# Sequence changes in a nanobody against human CD70

The target is the THD domain of human CD70: DVAELQLNHTGPQQDPRLYWQGGPALGRSFLHGPELDKGQLRIHRDGIYMVHIQVTLAICSSTTASRHHPTTLAVGICSPASRSISLLRLSFHQGCTIASQRLTPLARGDTLCTNLTGTLLPSRNTDETFFGVQWV

The starting nanobody, numbered sequentially rather than by an antibody scheme, is: EVQLVESGGGLVQPGGSLTLSCAASGFDIEDYIVAWYRQAPGKKRELVAGILDDGRIYYMDSVKGRFTISRDNAKNSVYLQMNSLRAEDTAVYYCAAFSVNRFLLLSLTQYWGQGTLVTVSS

Computed backbone of the complex, before any changes:
Amino acid sequence: DVAELQLNHTGPQQDPRLYWQGGPALGRSFLHGPELDKGQLRIHRDGIYMVHIQVTLAICSSTTASRHHPTTLAVGICSPASRSISLLRLSFHQGCTIASQRLTPLARGDTLCTNLTGTLLPSRNTDETFFGVQWV
Amino acid sequence: EVQLVESGGGLVQPGGSLTLSCAASGFDIEDYIVAWYRQAPGKKRELVAGILDDGRIYYMDSVKGRFTISRDNAKNSVYLQMNSLRAEDTAVYYCAAFSVNRFLLLSLTQYWGQGTLVTVSS
């Protein structure tokens, strides 16, 4: 099971979620096993997964932007509620790009969500913003 | 040389018990996620149990309550105690170790053992 996704869009007002897209028609993105459900990644096979994400901010003209309200990125299991857990939490304190990964067990039916909290927008370039999983 | 070596497989009757061992050399097992997988003939490999590098433990539902995974850092080894064995537990069991650098994408390191056969048969 493997997926590599590119950004589709950000959420509407007061929704911090990033919405993803993938498939053979989109070039470098693909899904084999996992599927997208309303722009969120759903797992179909129990296992240990490598979860990875890179987000680059589209406008990054100042690393001196206010430190009181930093833009943050979070990845977690958001459904079902009984398995809800944070997997990655990162802040854009000193740079325009966050790239990170972790290994974690995931179960069939888990949905992974990604939140970008703050006022800055992610880049839509596929080599700058991407999200994926690999069954190991 | 980096190695994972499984041992402890064999033939056992239903309801019986076995302990599998996974000995690591060439790296410190406590720095890795270590997991047991199994593969029955004609089936895909499946996760059985794992122990995370922070000590948290995970079991697949079908073995929960029957199998126990443990780690002995002094012996650089991981163990799988299998109790109340059933015919459907018959498989080749593999030990695997995984590590990633959190900040270097595509840095997955993985090591696999050779497998040890467990046969549950009356």

All structures and outcomes here come from computational prediction, not from measurement.

Mutant 1 makes the changes I33F and R102Y in the starting nanobody. Ile33 in CDR1 rests against target Leu103, while the backbone of Arg102 in CDR3 hydrogen-bonds to target Ser100 and Gln101. Predicted affinity falls sharply, and the start remains the running best. Phe33 meets target Ile48 and Pro105 instead of Leu103, and Tyr102 bonds to target Ser100 but loses the backbone pairing with Gln101. Either the bulkier ring at 33 or that lost pairing could be responsible.

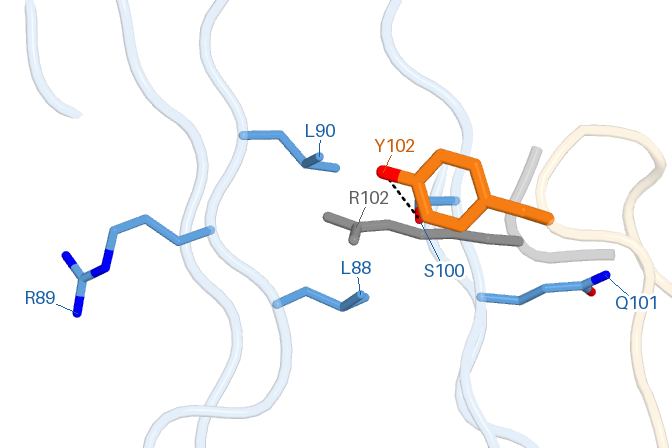
R102Y is shown near target Ser100 and Gln101, with the old side chain gray, the new one orange and target residues blue. Dashes in these pictures mark polar contacts in a single prediction; the description keeps to bonds found in a majority of the models.

Mutant 2 combines L52F and L108V. Leu52 in CDR2 grazes target Pro105, and Leu108 in CDR3 lies against target Leu103 and Val136. The pair is predicted to be neutral and is not kept. Phe52 reaches target Ile48, Thr104 and Pro105, and Val108 contacts target Met50 and Leu103. Hydrogen bonds lost by nanobody Tyr37 and Ser107 may offset the added packing.

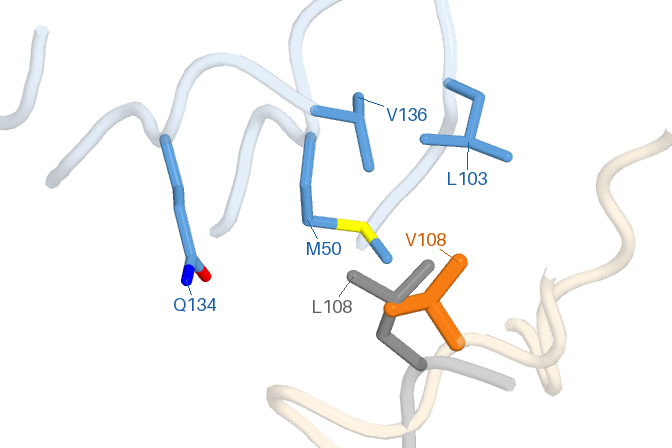
L108V is shown with target Met50, Leu103 and Val136.

Mutant 3 carries V100F and R102P in CDR3. Val100 touches target Met50, Gln101, Arg102 and Leu103, while nanobody Arg102 bonds to target Ser100 and Gln101. Predicted binding is about the same, so the start is retained. Phe100 touches the same residues, and Pro102 preserves the backbone bonds, suggesting that the arginine side chain is dispensable here.

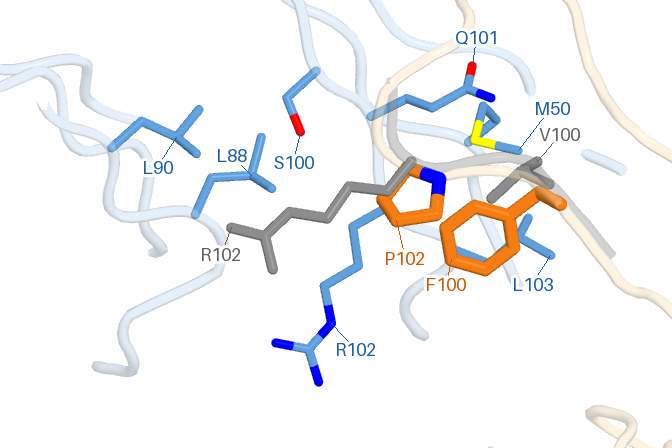
V100F and R102P appear beside target Met50 and Ser100 through Leu103.

Mutant 4 introduces N101D and F103S in CDR3. Asn101 bonds through its backbone to target Gln101, and Phe103 brushes target Ala99. This mutant is probably inferior by the score and is dropped. Both contacts persist, though nanobody Val100 loses touch with target Met50. The contacts offer no clear explanation.

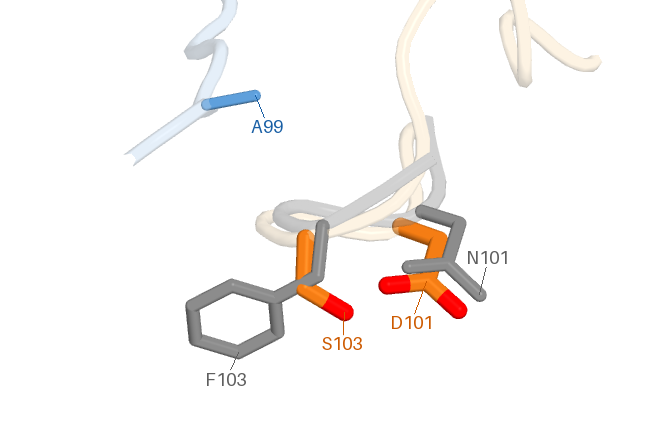
N101D and F103S are drawn with target Ala99.

Mutant 5 joins I33L in CDR1 with S99R and L108V in CDR3. All three old residues touch target Leu103, Ser99 only faintly, and Leu108 also meets target Val136. Predicted affinity rises, making this the running best. In a shifted pose, Leu33 adds target Ile48, Val108 adds target Met50, and Arg99 remains marginal. Nanobody Asp54 gains a salt bridge to target Arg102, while framework Tyr37 and Arg45 lose their hydrogen bonds. Fuller coverage of the hydrophobic patch plausibly helps, but no single change can be credited.

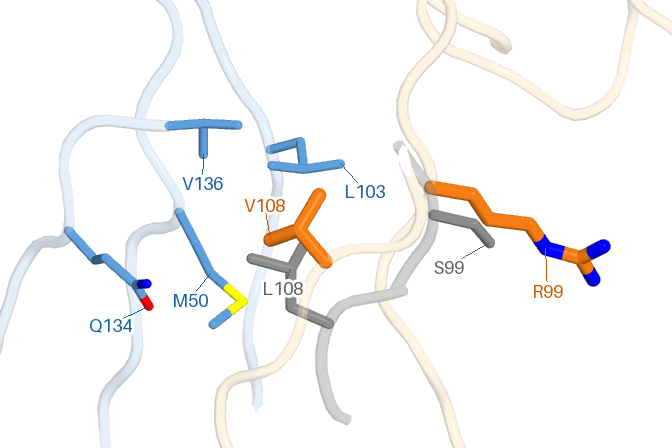
L108V and S99R are shown with target Met50, Leu103 and Val136.

Mutant 6 adds Y58F and T109I. Tyr58 in CDR2 leans on target Pro105, whereas Thr109 in CDR3 has no stable contact. The pair is computed to be slightly favorable and is carried forward. Phe58 touches target Ile48 as well as Pro105, nanobody Met60 meets target Asp46, and Ile109 stays out of contact. Removing the hydroxyl may suit the ring's nonpolar neighbors.

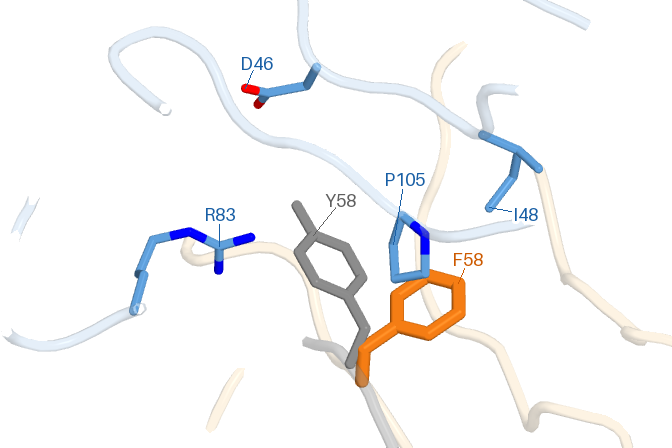
Y58F appears with target Asp46, Ile48 and Pro105.

Mutant 7 tests D28T and V100L. Asp28 in CDR1 makes no lasting contact, and Val100 now sits against target Gln101 and Leu103. Predicted affinity holds level, and the running best stands. Thr28 is likewise unengaged and Leu100 keeps the same partners, so the longer side chain seems to be merely tolerated.

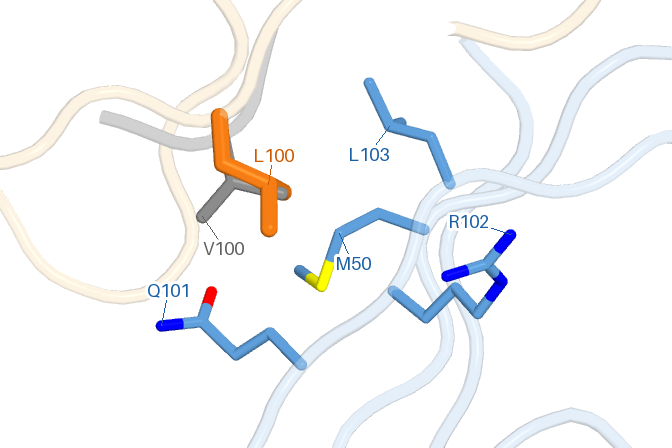
V100L is drawn with target Met50, Gln101 and Leu103.

Mutant 8 pairs D28T with L52F. Asp28 has no steady partner, while Leu52 now rests on target Pro105. Predicted binding is weaker, and neither change is kept. Phe52 still meets that proline, but nanobody Leu33 loses target Ile48 and Leu103, and nanobody Asp54 loses its salt bridge. The ring may displace its neighbors in this background, although a cost from D28T cannot be excluded.

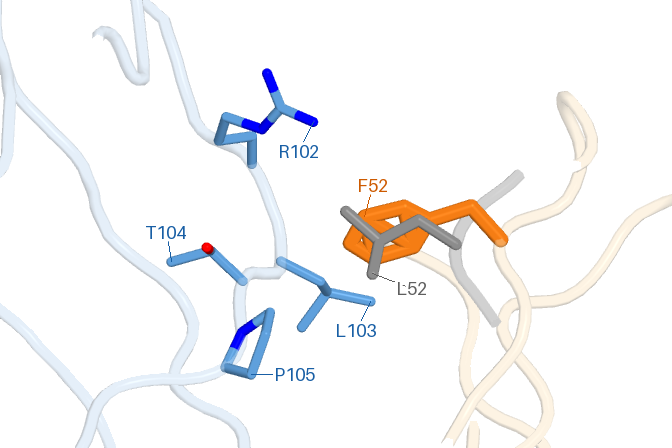
L52F is shown beside target Arg102 through Pro105.

Mutant 9 combines V100L and L104R in CDR3. Val100 contacts target Gln101 and Leu103, and Leu104 has no stable contact in this pose. Slightly superior by the score, this becomes the running best. Leu100 keeps the same partners and Arg104 finds none, so the contacts do not explain the gain. Comparison with mutant 7 hints that adding Arg104 or retaining Asp28 matters.

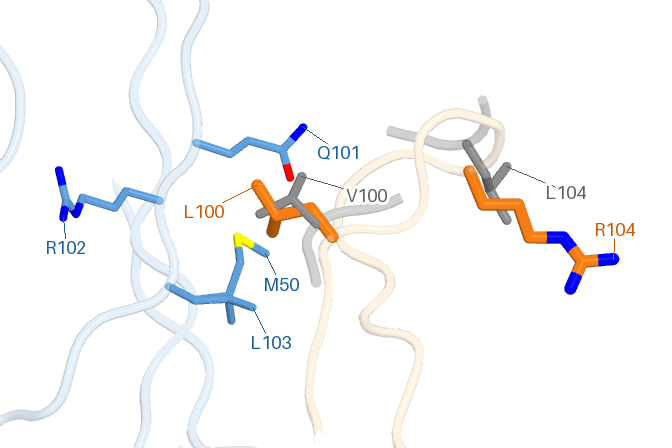
V100L and L104R appear with target Met50, Gln101 and Leu103.

Mutant 10 makes the changes I29V and L52F. Ile29 in CDR1 lacks a steady contact, and Leu52 now only skims target Arg102, Leu103 and Pro105. The result is predicted to be neutral, and both changes are left behind. Val29 stays unengaged, Phe52 settles against target Pro105, and nanobody Asp54 again loses its salt bridge. Here the gain and loss may roughly cancel.

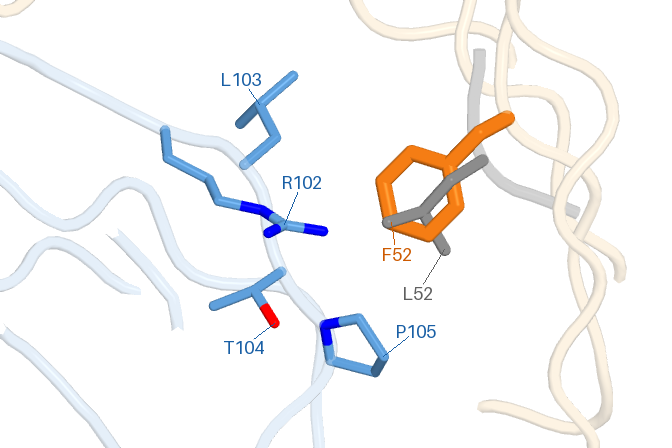
L52F is drawn with target Arg102, Leu103, Thr104 and Pro105.

Mutant 11 introduces L33Y and F98W. Leu33 lies against target Ile48 and Leu103, and Phe98 in CDR3 against target Val136. The pair is predicted to be strongly deleterious and is discarded. The nanobody can no longer be placed reliably, so new contacts cannot be read. Both mutants with an aromatic residue at 33 fare very poorly, suggesting limited room, though each carries a second change.

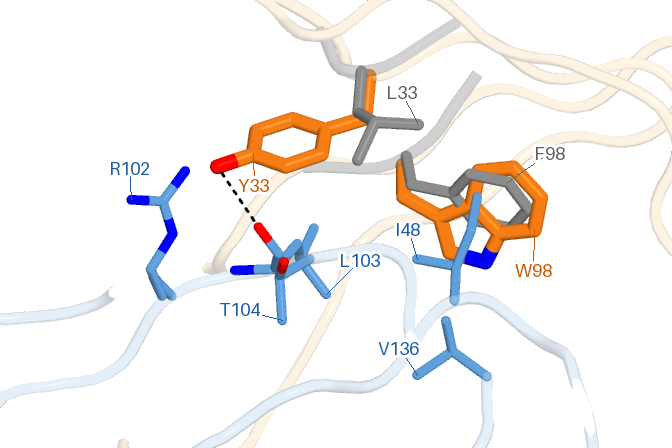
L33Y and F98W are shown with target Ile48, Leu103 and Val136.

Mutant 12 carries D28T, V34M and Q110K. Asp28 and Val34 in CDR1 have no lasting contacts, and Gln110 in CDR3 grazes target Val136. Predicted affinity falls, leaving the running best in place. Lys110 lies closer against that valine, while Thr28 and Met34 remain unengaged. Nanobody Lys44 also approaches the like-charged target Arg45, but it does so in neutral mutants too, so the cause is unclear.

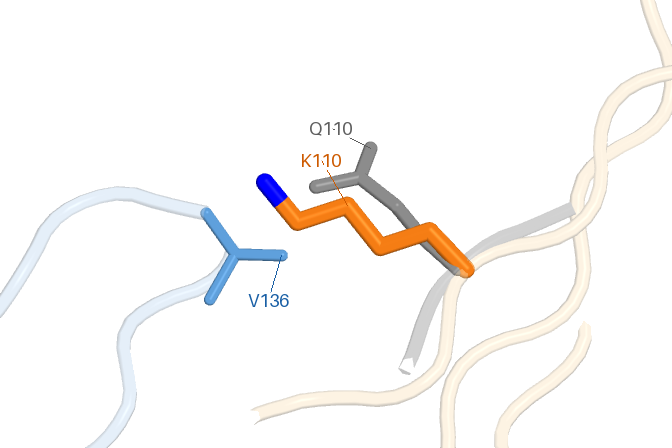
Q110K appears next to target Val136.

Mutant 13 tests D54W and L100F. Asp54 in CDR2 forms the salt bridge with target Arg102, and Leu100 touches target Gln101 and Leu103. The combination is computed to be unfavorable and is not adopted. Trp54 lies against target Arg102, and Phe100 adds target Met50 and Arg102. Since Phe100 is tolerated in mutant 3, losing the charge pair is the likelier cost.

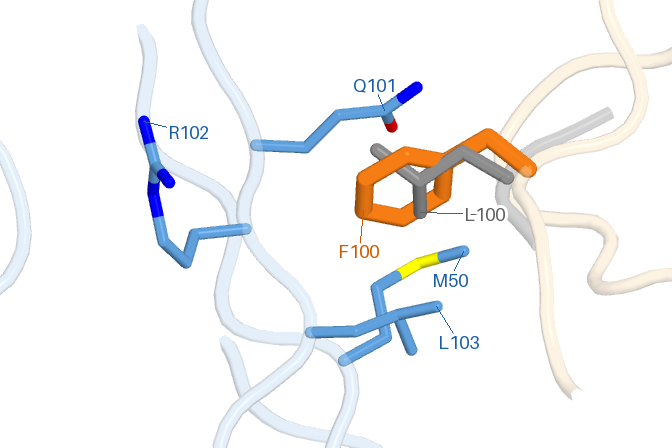
L100F is drawn with target Met50, Gln101, Arg102 and Leu103.

Mutant 14 combines L52W and R56L in CDR2. Leu52 lightly touches target Arg102, Leu103 and Pro105, and Arg56 sits near the like-charged target Arg102. Binding is predicted to be weaker, so the running best is unchanged. Trp52 hydrogen-bonds to the backbone of target Leu103 and contacts target Thr104 and Pro105, while Leu56 scarcely reaches target Arg102. Nanobody Asp54 loses its salt bridge, which may outweigh both the new contacts and the relief of repulsion.

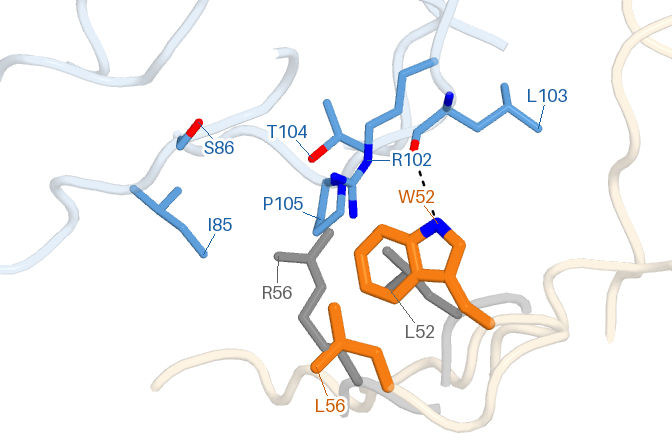
L52W and R56L are shown with target Ile85, Ser86 and Arg102 through Pro105.

The overall best is mutant 9, which carries I33L, Y58F, S99R, V100L, L104R, L108V and T109I. Its predicted binding is far stronger than that of the start, and its interface is modelled with confidence.

Its sequence is: EVQLVESGGGLVQPGGSLTLSCAASGFDIEDYLVAWYRQAPGKKRELVAGILDDGRIFYMDSVKGRFTISRDNAKNSVYLQMNSLRAEDTAVYYCAAFRLNRFRLLSVIQYWGQGTLVTVSS

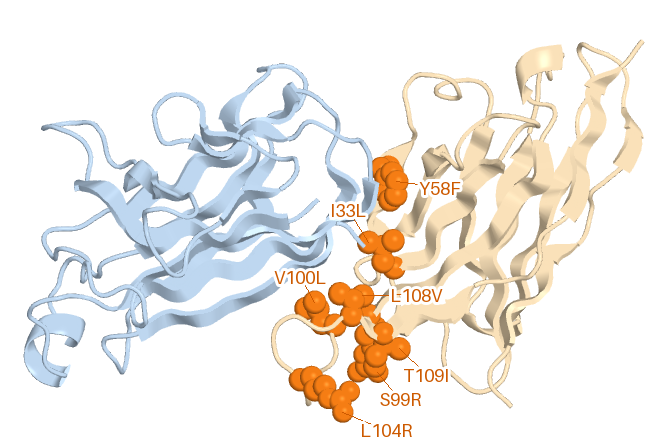
The whole final complex shows the target in pale blue and the nanobody in pale orange, with side chains that differ from the start as orange spheres.

Against this face of CD70, the predictions favor moderately sized hydrophobic side chains covering target Ile48, Met50, Leu103, Pro105 and Val136. On the nanobody, Leu33, Leu47, Leu100, Leu106 and Val108 supply aliphatic packing, while Phe58 lays a ring on target Ile48 and Pro105, and Phe98 another on target Val136. The predictions also appear to favor an acidic residue at nanobody position 54, opposite target Arg102.

They argue against aromatic residues at nanobody position 33 and show no benefit from large rings at 52, 54 or 100, even when these add contacts. Because every mutant combines changes, each preference for a single position remains an inference.